# Side-chain requirements of a minibinder for a DUF4178 protein

The target is a DUF4178 domain-containing protein from Capnocytophaga.

Target sequence: MIYIEQFQTLTSIPEKLNSGDKLMTLTDEGLSVKNTKTGKEYFIKGDVLHYEESLNHTYLWCALYNENETFTLMAIDENGKTIASLEMEDPFGAASLWLTHLPKENEVTISLLDGAGWSESYYIALEGNELKIYQKLPDSYIYMFTLGNRSLLTNFDDRLMLASYPDFEILKEKQLSDTDGEGILNIWQVDEHFGIFSSTQGIWYAFSLDTLEIISECVIKGYEPIIEGEYYYSHIAALIPTPDKFLFEHWSYQDKKEESQWFAVDKAYLSTLIQKYLN

Starting binder sequence: GSLIKIIVNMDDPDDYEVEKVSDELDDVVELVLEYAVMYIMMLKRLDKSEYPKELFIFRKFLRAVLMKKLGDEDVKVSVIIKDNKLYIEV

In silico complex, binder last:
Amino acid sequence: MIYIEQFQTLTSIPEKLNSGDKLMTLTDEGLSVKNTKTGKEYFIKGDVLHYEESLNHTYLWCALYNENETFTLMAIDENGKTIASLEMEDPFGAASLWLTHLPKENEVTISLLDGAGWSESYYIALEGNELKIYQKLPDSYIYMFTLGNRSLLTNFDDRLMLASYPDFEILKEKQLSDTDGEGILNIWQVDEHFGIFSSTQGIWYAFSLDTLEIISECVIKGYEPIIEGEYYYSHIAALIPTPDKFLFEHWSYQDKKEESQWFAVDKAYLSTLIQKYLN
Amino acid sequence: GSLIKIIVNMDDPDDYEVEKVSDELDDVVELVLEYAVMYIMMLKRLDKSEYPKELFIFRKFLRAVLMKKLGDEDVKVSVIIKDNKLYIEV
Repeated sequence: MIYIEQFQTLTSIPEKLNSGDKLMTLTDEGLSVKNTKTGKEYFIKGDVLHYEESLNHTYLWCALYNENETFTLMAIDENGKTIASLEMEDPFGAASLWLTHLPKENEVTISLLDGAGWSESYYIALEGNELKIYQKLPDSYIYMFTLGNRSLLTNFDDRLMLASYPDFEILKEKQLSDTDGEGILNIWQVDEHFGIFSSTQGIWYAFSLDTLEIISECVIKGYEPIIEGEYYYSHIAALIPTPDKFLFEHWSYQDKKEESQWFAVDKAYLSTLIQKYLN
Repeated sequence: GSLIKIIVNMDDPDDYEVEKVSDELDDVVELVLEYAVMYIMMLKRLDKSEYPKELFIFRKFLRAVLMKKLGDEDVKVSVIIKDNKLYIEV
């Protein structure tokens, strides 16, 4: 068990900014984007399902759901101009997708979701004024992040995959035996060697990005998840990674009462703590 | 086939529809509805672009609970939001 003993308790909910300088507000009419430093604003009209900036903010990837049950993926420049779009079928009728940026500014992954753990994921690139599908990713795997020439993917159940980047050839695949009856929910990179994933039980696991083996459970000291019988007191509901910190919420809901506490943990501290545990 | 299909109005979770293959699943339906209310409350605190990820988390959580409740490691759970309704299928 890794105990996280160095953390900050936050007195207010962190303001969420997708890019540090942009405030994005999504409504049923569309997506409003405001640059808080320059004051530039623009609006993307439609049923926006998801949006994701490129790593260095050159592009905004925006996906809309159309009345004919298709998706439109859009590449949008810093001024709100649509540079390119690509219409895609909704193969599952679930109106659900997930966008993830790639290391190159002109590249994105899109995962089309069925709502039951299946996905079809695609590696897409902007070339000139055109969005092109370069490659289909392995079925039921969703791109998480790239480390050098390797990419981490998950099926959000019990499997992790290391693949080459940019070719997405399988290098290593691991089924996590200790997650029997649990699923992989969210995965975050701590550093080049370590990651953290959360489980369906609200437990955090430190794991090796080199071997894909679980190292240990992680817990914030004094804020352990509580799961009793058929009902659920509390769990860690959200994690917001920044360049140097994890901001996360310990959230509970019981008897129509909710309680929430936000924390901040340095990535460098967590990296050192995991390495010390291995030693 | 599906054992249970539940549709919950996200603006009024007391407004729901249930299909089940057997009345023996009544306690399972009640459990799913309790968790659905909890997750709707959580989702409404978030920007709706976060819903696909949070529903994926809810699906996995609900699957884990139902595997234990039903004593079946092959339980499949589907959770989607469409037209401001939460659709749950087990």

All structures and effects described here are computational predictions, made without laboratory measurement.

## Helix 2 and its flanking contacts

The binder mutant K48I/K69N is strongly disfavored by the calculation relative to the starting sequence, which remains the working design. Both lysines lie in helix 2: K48 rests against target L26 and forms salt bridges with target D28 and D47, while K69 pairs with target E230. The mutant cannot be placed reliably on the target. Lost charge pairing is a plausible cause, although neither replacement can be singled out.

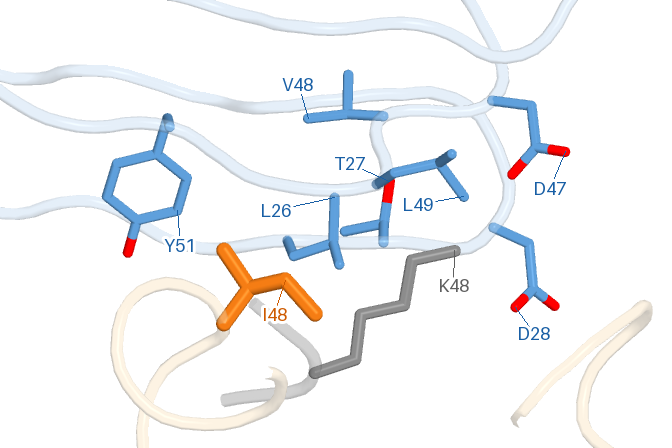
Binder K48I near target L26, D28 and D47, with the old side chain in gray, the new one in orange and target residues in blue. Here and below, any dashes link polar atoms that lie close in one sampled model; the text follows the consensus of the predictions, so the two can differ.

P52N in helix 2, combined with I80V in strand 3, leaves predicted binding essentially unchanged. Where the proline only grazes the target, asparagine lies against target S96 and hydrogen-bonds to the backbone of target L97. The smaller valine loosens contact with target A94, and binder F61 gains contact with target T200. With no net benefit, neither replacement is kept.

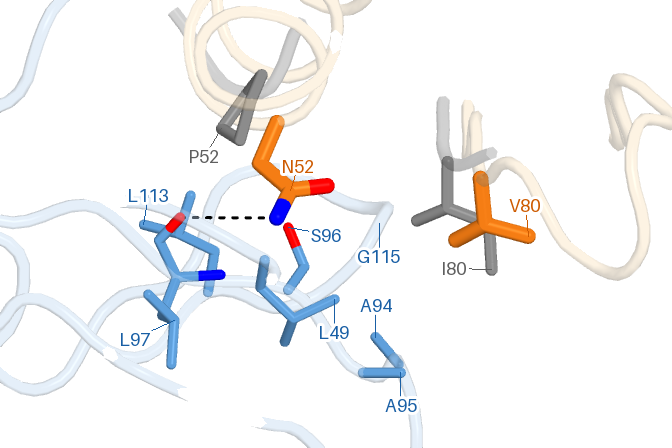
Binder P52N and I80V near target A94, S96 and L97.

The calculation is similarly indifferent to L31H/R45S in helix 1, which is not adopted. Histidine reaches target Y231, where leucine has no consistent partner, but serine gives up the salt bridges to target E249 and E258. Binder E50 also loses its pairing with target K16. Either these bridges contribute little or the new contact compensates.

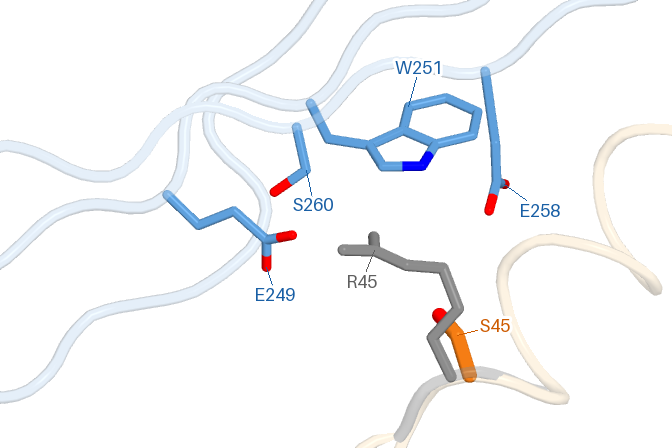
Binder R45S near target E249, W251 and E258.

M42L in helix 1 with K48A in helix 2 is predicted to impair binding and is set aside. In the working design, M42 lies against target W251. Leucine alters the shape presented to that ring, and alanine cannot pair with target D28 or D47. Either could matter, but the mutant yields no dependable complex to examine.

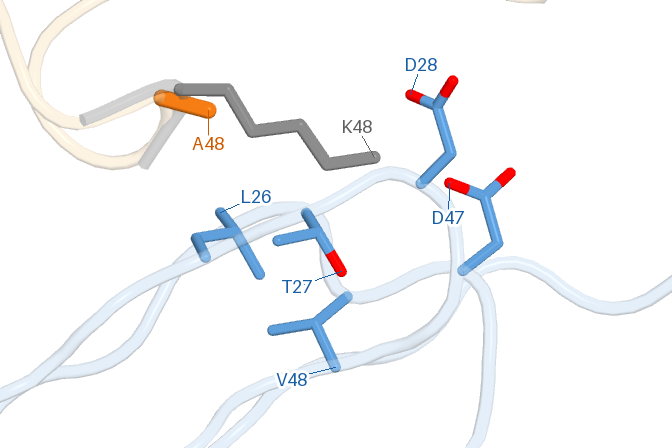
Binder K48A near target L26, D28 and D47.

The helix 2 mutant I57D/A64S is predicted to impair binding severely and is discarded. Binder I57 normally meets target L185, whereas A64 only skims target G181 and T200. The new binding mode is uncertain, but the cost of putting a carboxylate against a leucine is a likely explanation.

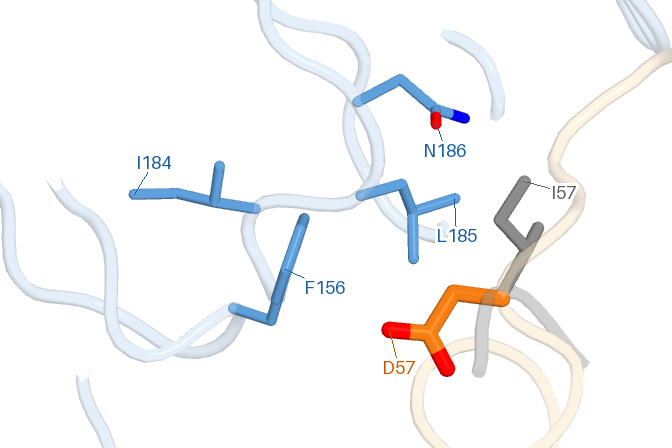
Binder I57D, superimposed on the earlier pose, near target F156, I184 and L185.

E50D in helix 2 with I80N in strand 3 is disfavored by the calculation, so the working design stands. The shorter acid keeps the salt bridge to target K16, and binder F61 gains contact with target Y233, while asparagine makes only glancing contact around target A94. Because valine also loosens that contact without an overall penalty, the polarity of asparagine may be the greater problem.

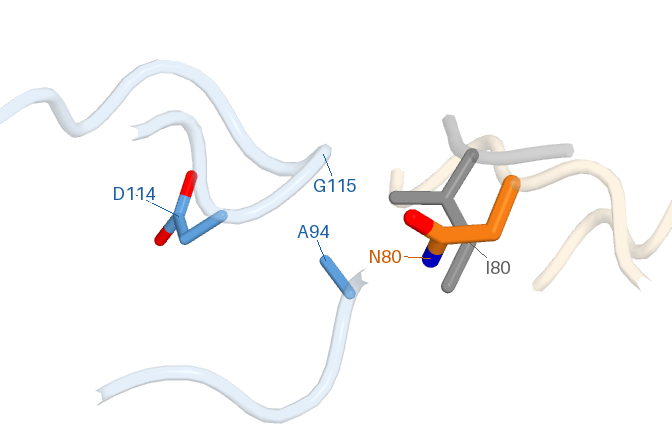
Binder I80N near target A94, D114 and G115.

## Contacts around the target's tryptophans

M38D in helix 1 with K69R in helix 2 has no appreciable predicted effect and is not retained. The methionine lies against target W251 and Y253, whereas aspartate leaves W251 but stays against Y253 and hydrogen-bonds to it. Arginine preserves the salt bridge to target E230. Both sites therefore seem to accept a substitute that still engages an original partner.

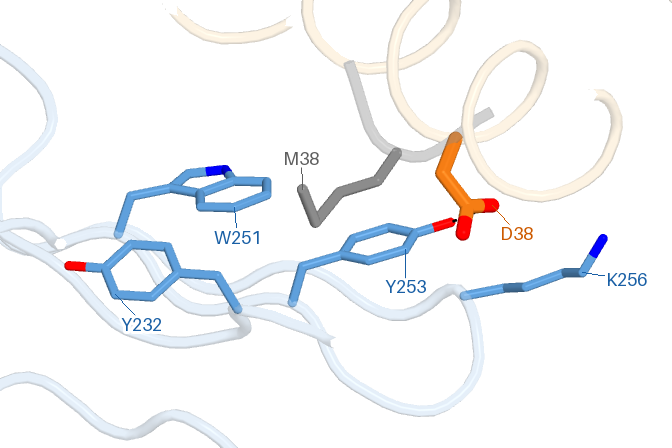
Binder M38D near target W251 and Y253.

The calculation strongly disfavors the helix 2 pair K53E/K69N, which is dropped. Binder K53 lies against target W98, whose ring can suit both the aliphatic stem and the positive charge of lysine. Glutamate reverses that charge, and asparagine removes the charge that pairs with target E230. No reliable complex emerges, and since K69N also appears in an earlier strongly disfavored mutant, K53E cannot take sole blame.

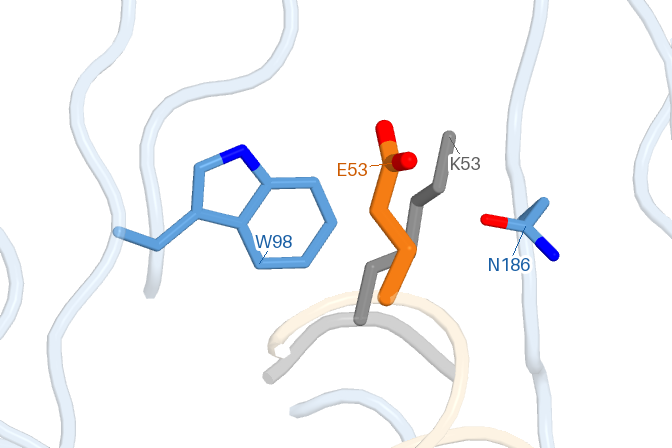
Binder K53E, superimposed on the earlier pose, near target W98 and N186.

F56Y in helix 2 with S78N in strand 3 is predicted to improve binding greatly, and this mutant becomes the working design. Phenylalanine contacts target F156, while tyrosine also engages target W98, L113 and I142. Asparagine settles against target G115, which serine only brushes. Nearby, binder R59 and R63 gain hydrogen bonds to the backbones of target G115 and F156, respectively, although binder I80 loses its packing with target A94. A closer fit around these target loops probably explains the gain, but the two replacements cannot be credited separately.

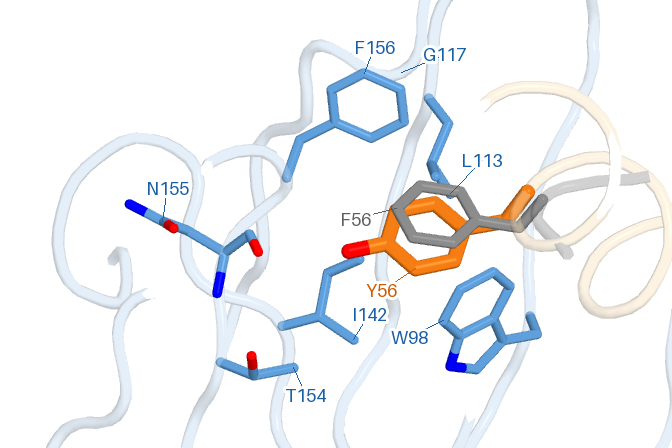
Binder F56Y among target W98, L113, I142 and F156.

## Helix 1 and its aromatic and acidic partners

Against the updated working design, the helix 1 mutant E34F/R45Y is strongly disfavored by the calculation and is rejected. Binder E34 lies against target Y231, and R45 bridges target E249 and E258. The mutant has no well-defined placement. Since serine is tolerated at position 45 in an earlier pairing, a poorly accommodated ring at either site seems likelier than the loss of those bridges alone.

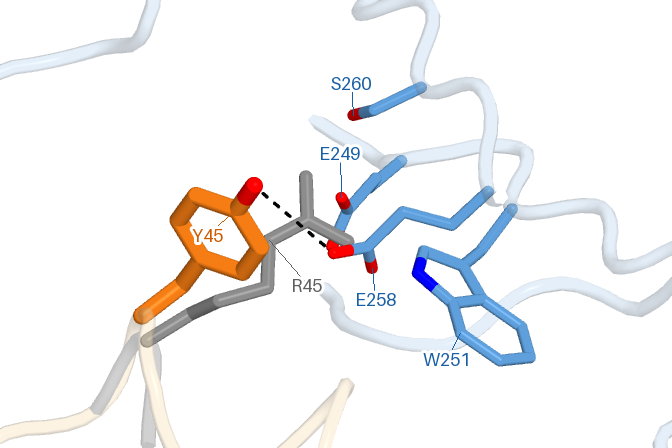
Binder R45Y near target E249, W251 and E258.

Pairing R45Y with R59Q in helix 2 is also predicted to impair binding severely, and neither is kept. Binder R59 hydrogen-bonds to the backbones of target D114 and G115 and lies along target A116 and F156. The shorter, neutral glutamine may not sustain this network. The mutant's pose is unresolved, however, and R45Y could account for both this result and the preceding one.

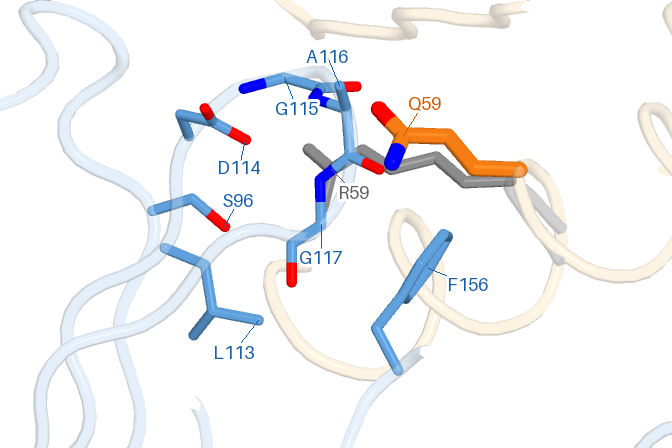
Binder R59Q, superimposed on the earlier pose, near target D114, G115, A116 and F156.

M38R in helix 1 with V65T in helix 2 is heavily disfavored by the calculation, leaving the working design in place. Arginine retains contact with target Y253 but exchanges target W251 for Y233, and position 65 has no consistent target partner before or after. Binder R59 loses its packing with target F156, while binder R63 loses its hydrogen bond to that residue and its salt bridge to target D157. The long arginine may shift the binder, or threonine may disturb helix 2 from within.

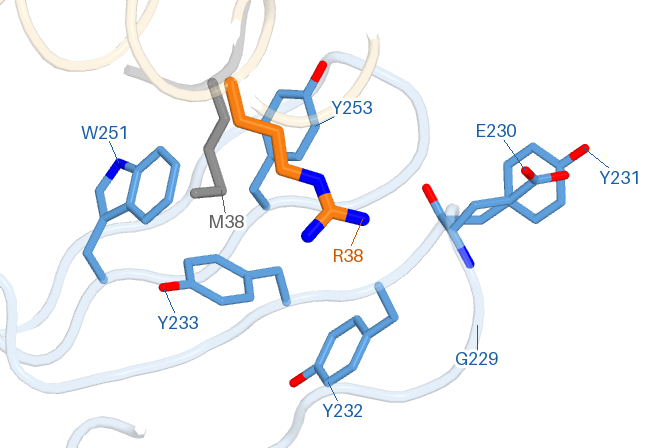
Binder M38R near target Y233, W251 and Y253.

## The amino end of helix 2

Predicted binding is about the same for K48N/E50D, which is not carried forward. The salt bridges to target D28, D47 and K16 disappear, and asparagine only grazes target L26. Binder P52 gains contact with target H50 as binder Y56 loses target L113. These charge pairs appear dispensable in this background, which cautions against attributing the earlier K48I and K48A results to lost charge at position 48 alone.

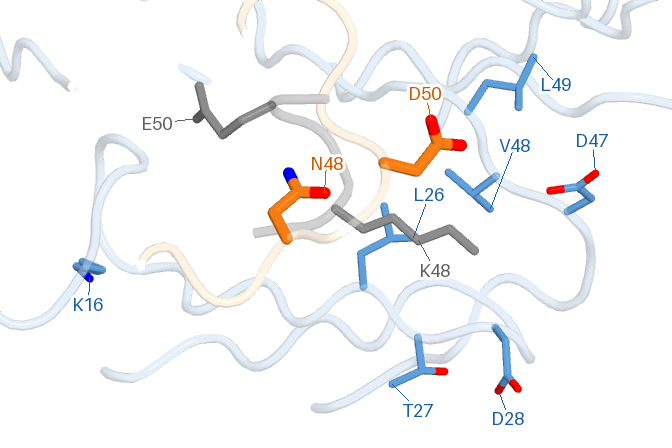
Binder K48N and E50D near target K16, L26, D28 and D47.

E50D with K53L is predicted to impair binding sharply and is discarded. The replacements shorten the acid paired with target K16 and remove the lysine lying against target W98, and no trustworthy pose results. As E50D is tolerated in the preceding mutant, suspicion falls on K53L. Together with K53E, it suggests that W98 prefers a long, positively charged neighbor to an acidic or simply hydrophobic one.

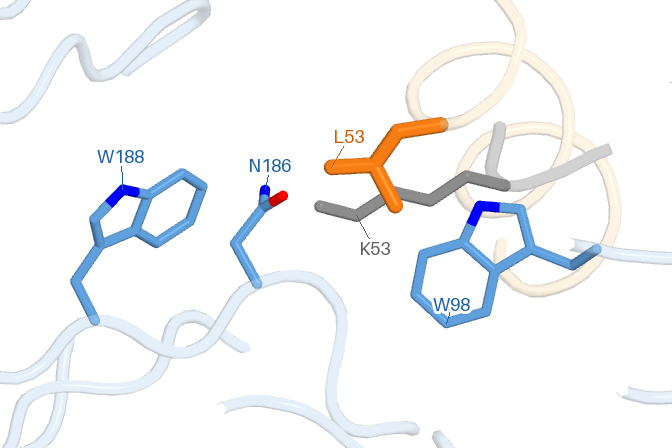
Binder K53L near target W98, N186 and W188.

## The target loops around T200 and the binder's periphery

M42K in helix 1 with A64D in helix 2 is favored by the calculation, and both replacements join the working design. Lysine keeps the methionine's contact with target W251 but not with target A237. Aspartate stays against target T200, as alanine does, and adds hydrogen bonds to T200 and the backbone of target G183. Binder Y56 and K60 gain hydrogen bonds to the backbones of target F156 and N155, respectively, although Y56 leaves target L113 and binder R63 loses its bridge to target D157. The aspartate's new bonds offer the most direct explanation, but M42K may contribute.

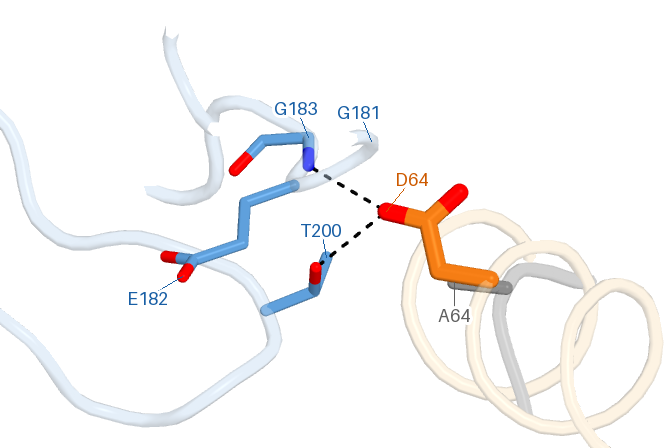
Binder A64D near target G181, G183 and T200.

E19D in strand 2 with V21T in the adjoining loop is neither favored nor disfavored by the calculation, and is not kept. Neither binder position engages the target consistently before or after replacement, in keeping with the neutral outcome.

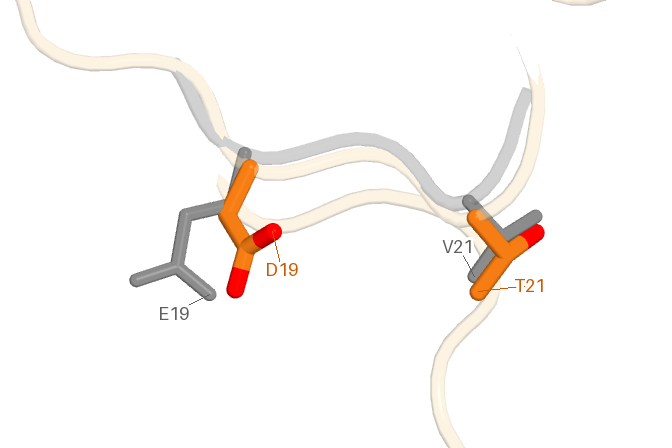
Binder E19D and V21T, with no target residue close enough to be drawn.

## The interface as a whole

The best design overall carries M42K, F56Y, A64D and S78N, and is predicted to bind far better than the starting design.

Final binder sequence: GSLIKIIVNMDDPDDYEVEKVSDELDDVVELVLEYAVMYIMKLKRLDKSEYPKELYIFRKFLRDVLMKKLGDEDVKVNVIIKDNKLYIEV

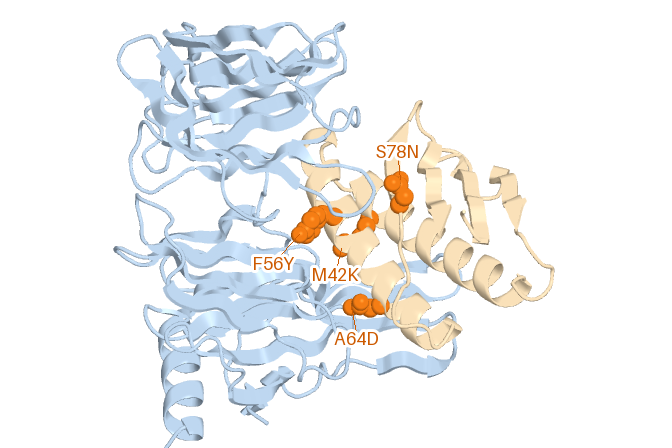
The final complex, with the target in pale blue, the binder in pale orange and the side chains that differ from the start as orange spheres.

The predictions favor an interface carried chiefly by binder helix 2. It presents a lysine at 53 to target W98, a tyrosine at 56 to target W98, I142 and F156, and a hydrophobic residue at 57 to target L185. Around this core, binder R59, K60, R63 and D64 hydrogen-bond to the backbones of target loops. Strand 3 adds N78 and the V79 backbone at target G115, while helix 1 lays the flexible side chains of M38 and K42 against target W251. The evidence supports Y56 with N78, and K42 with D64, only as pairs.

A positive charge at binder position 69, facing target E230, appears worth keeping, whereas the salt bridges from positions 45, 48 and 50 seem more negotiable. Although each replacement is assessed only alongside another, the predictions argue against an acid at 53 or 57, leucine at 53, tyrosine at 45, arginine at 38 and asparagine at 69 or 80.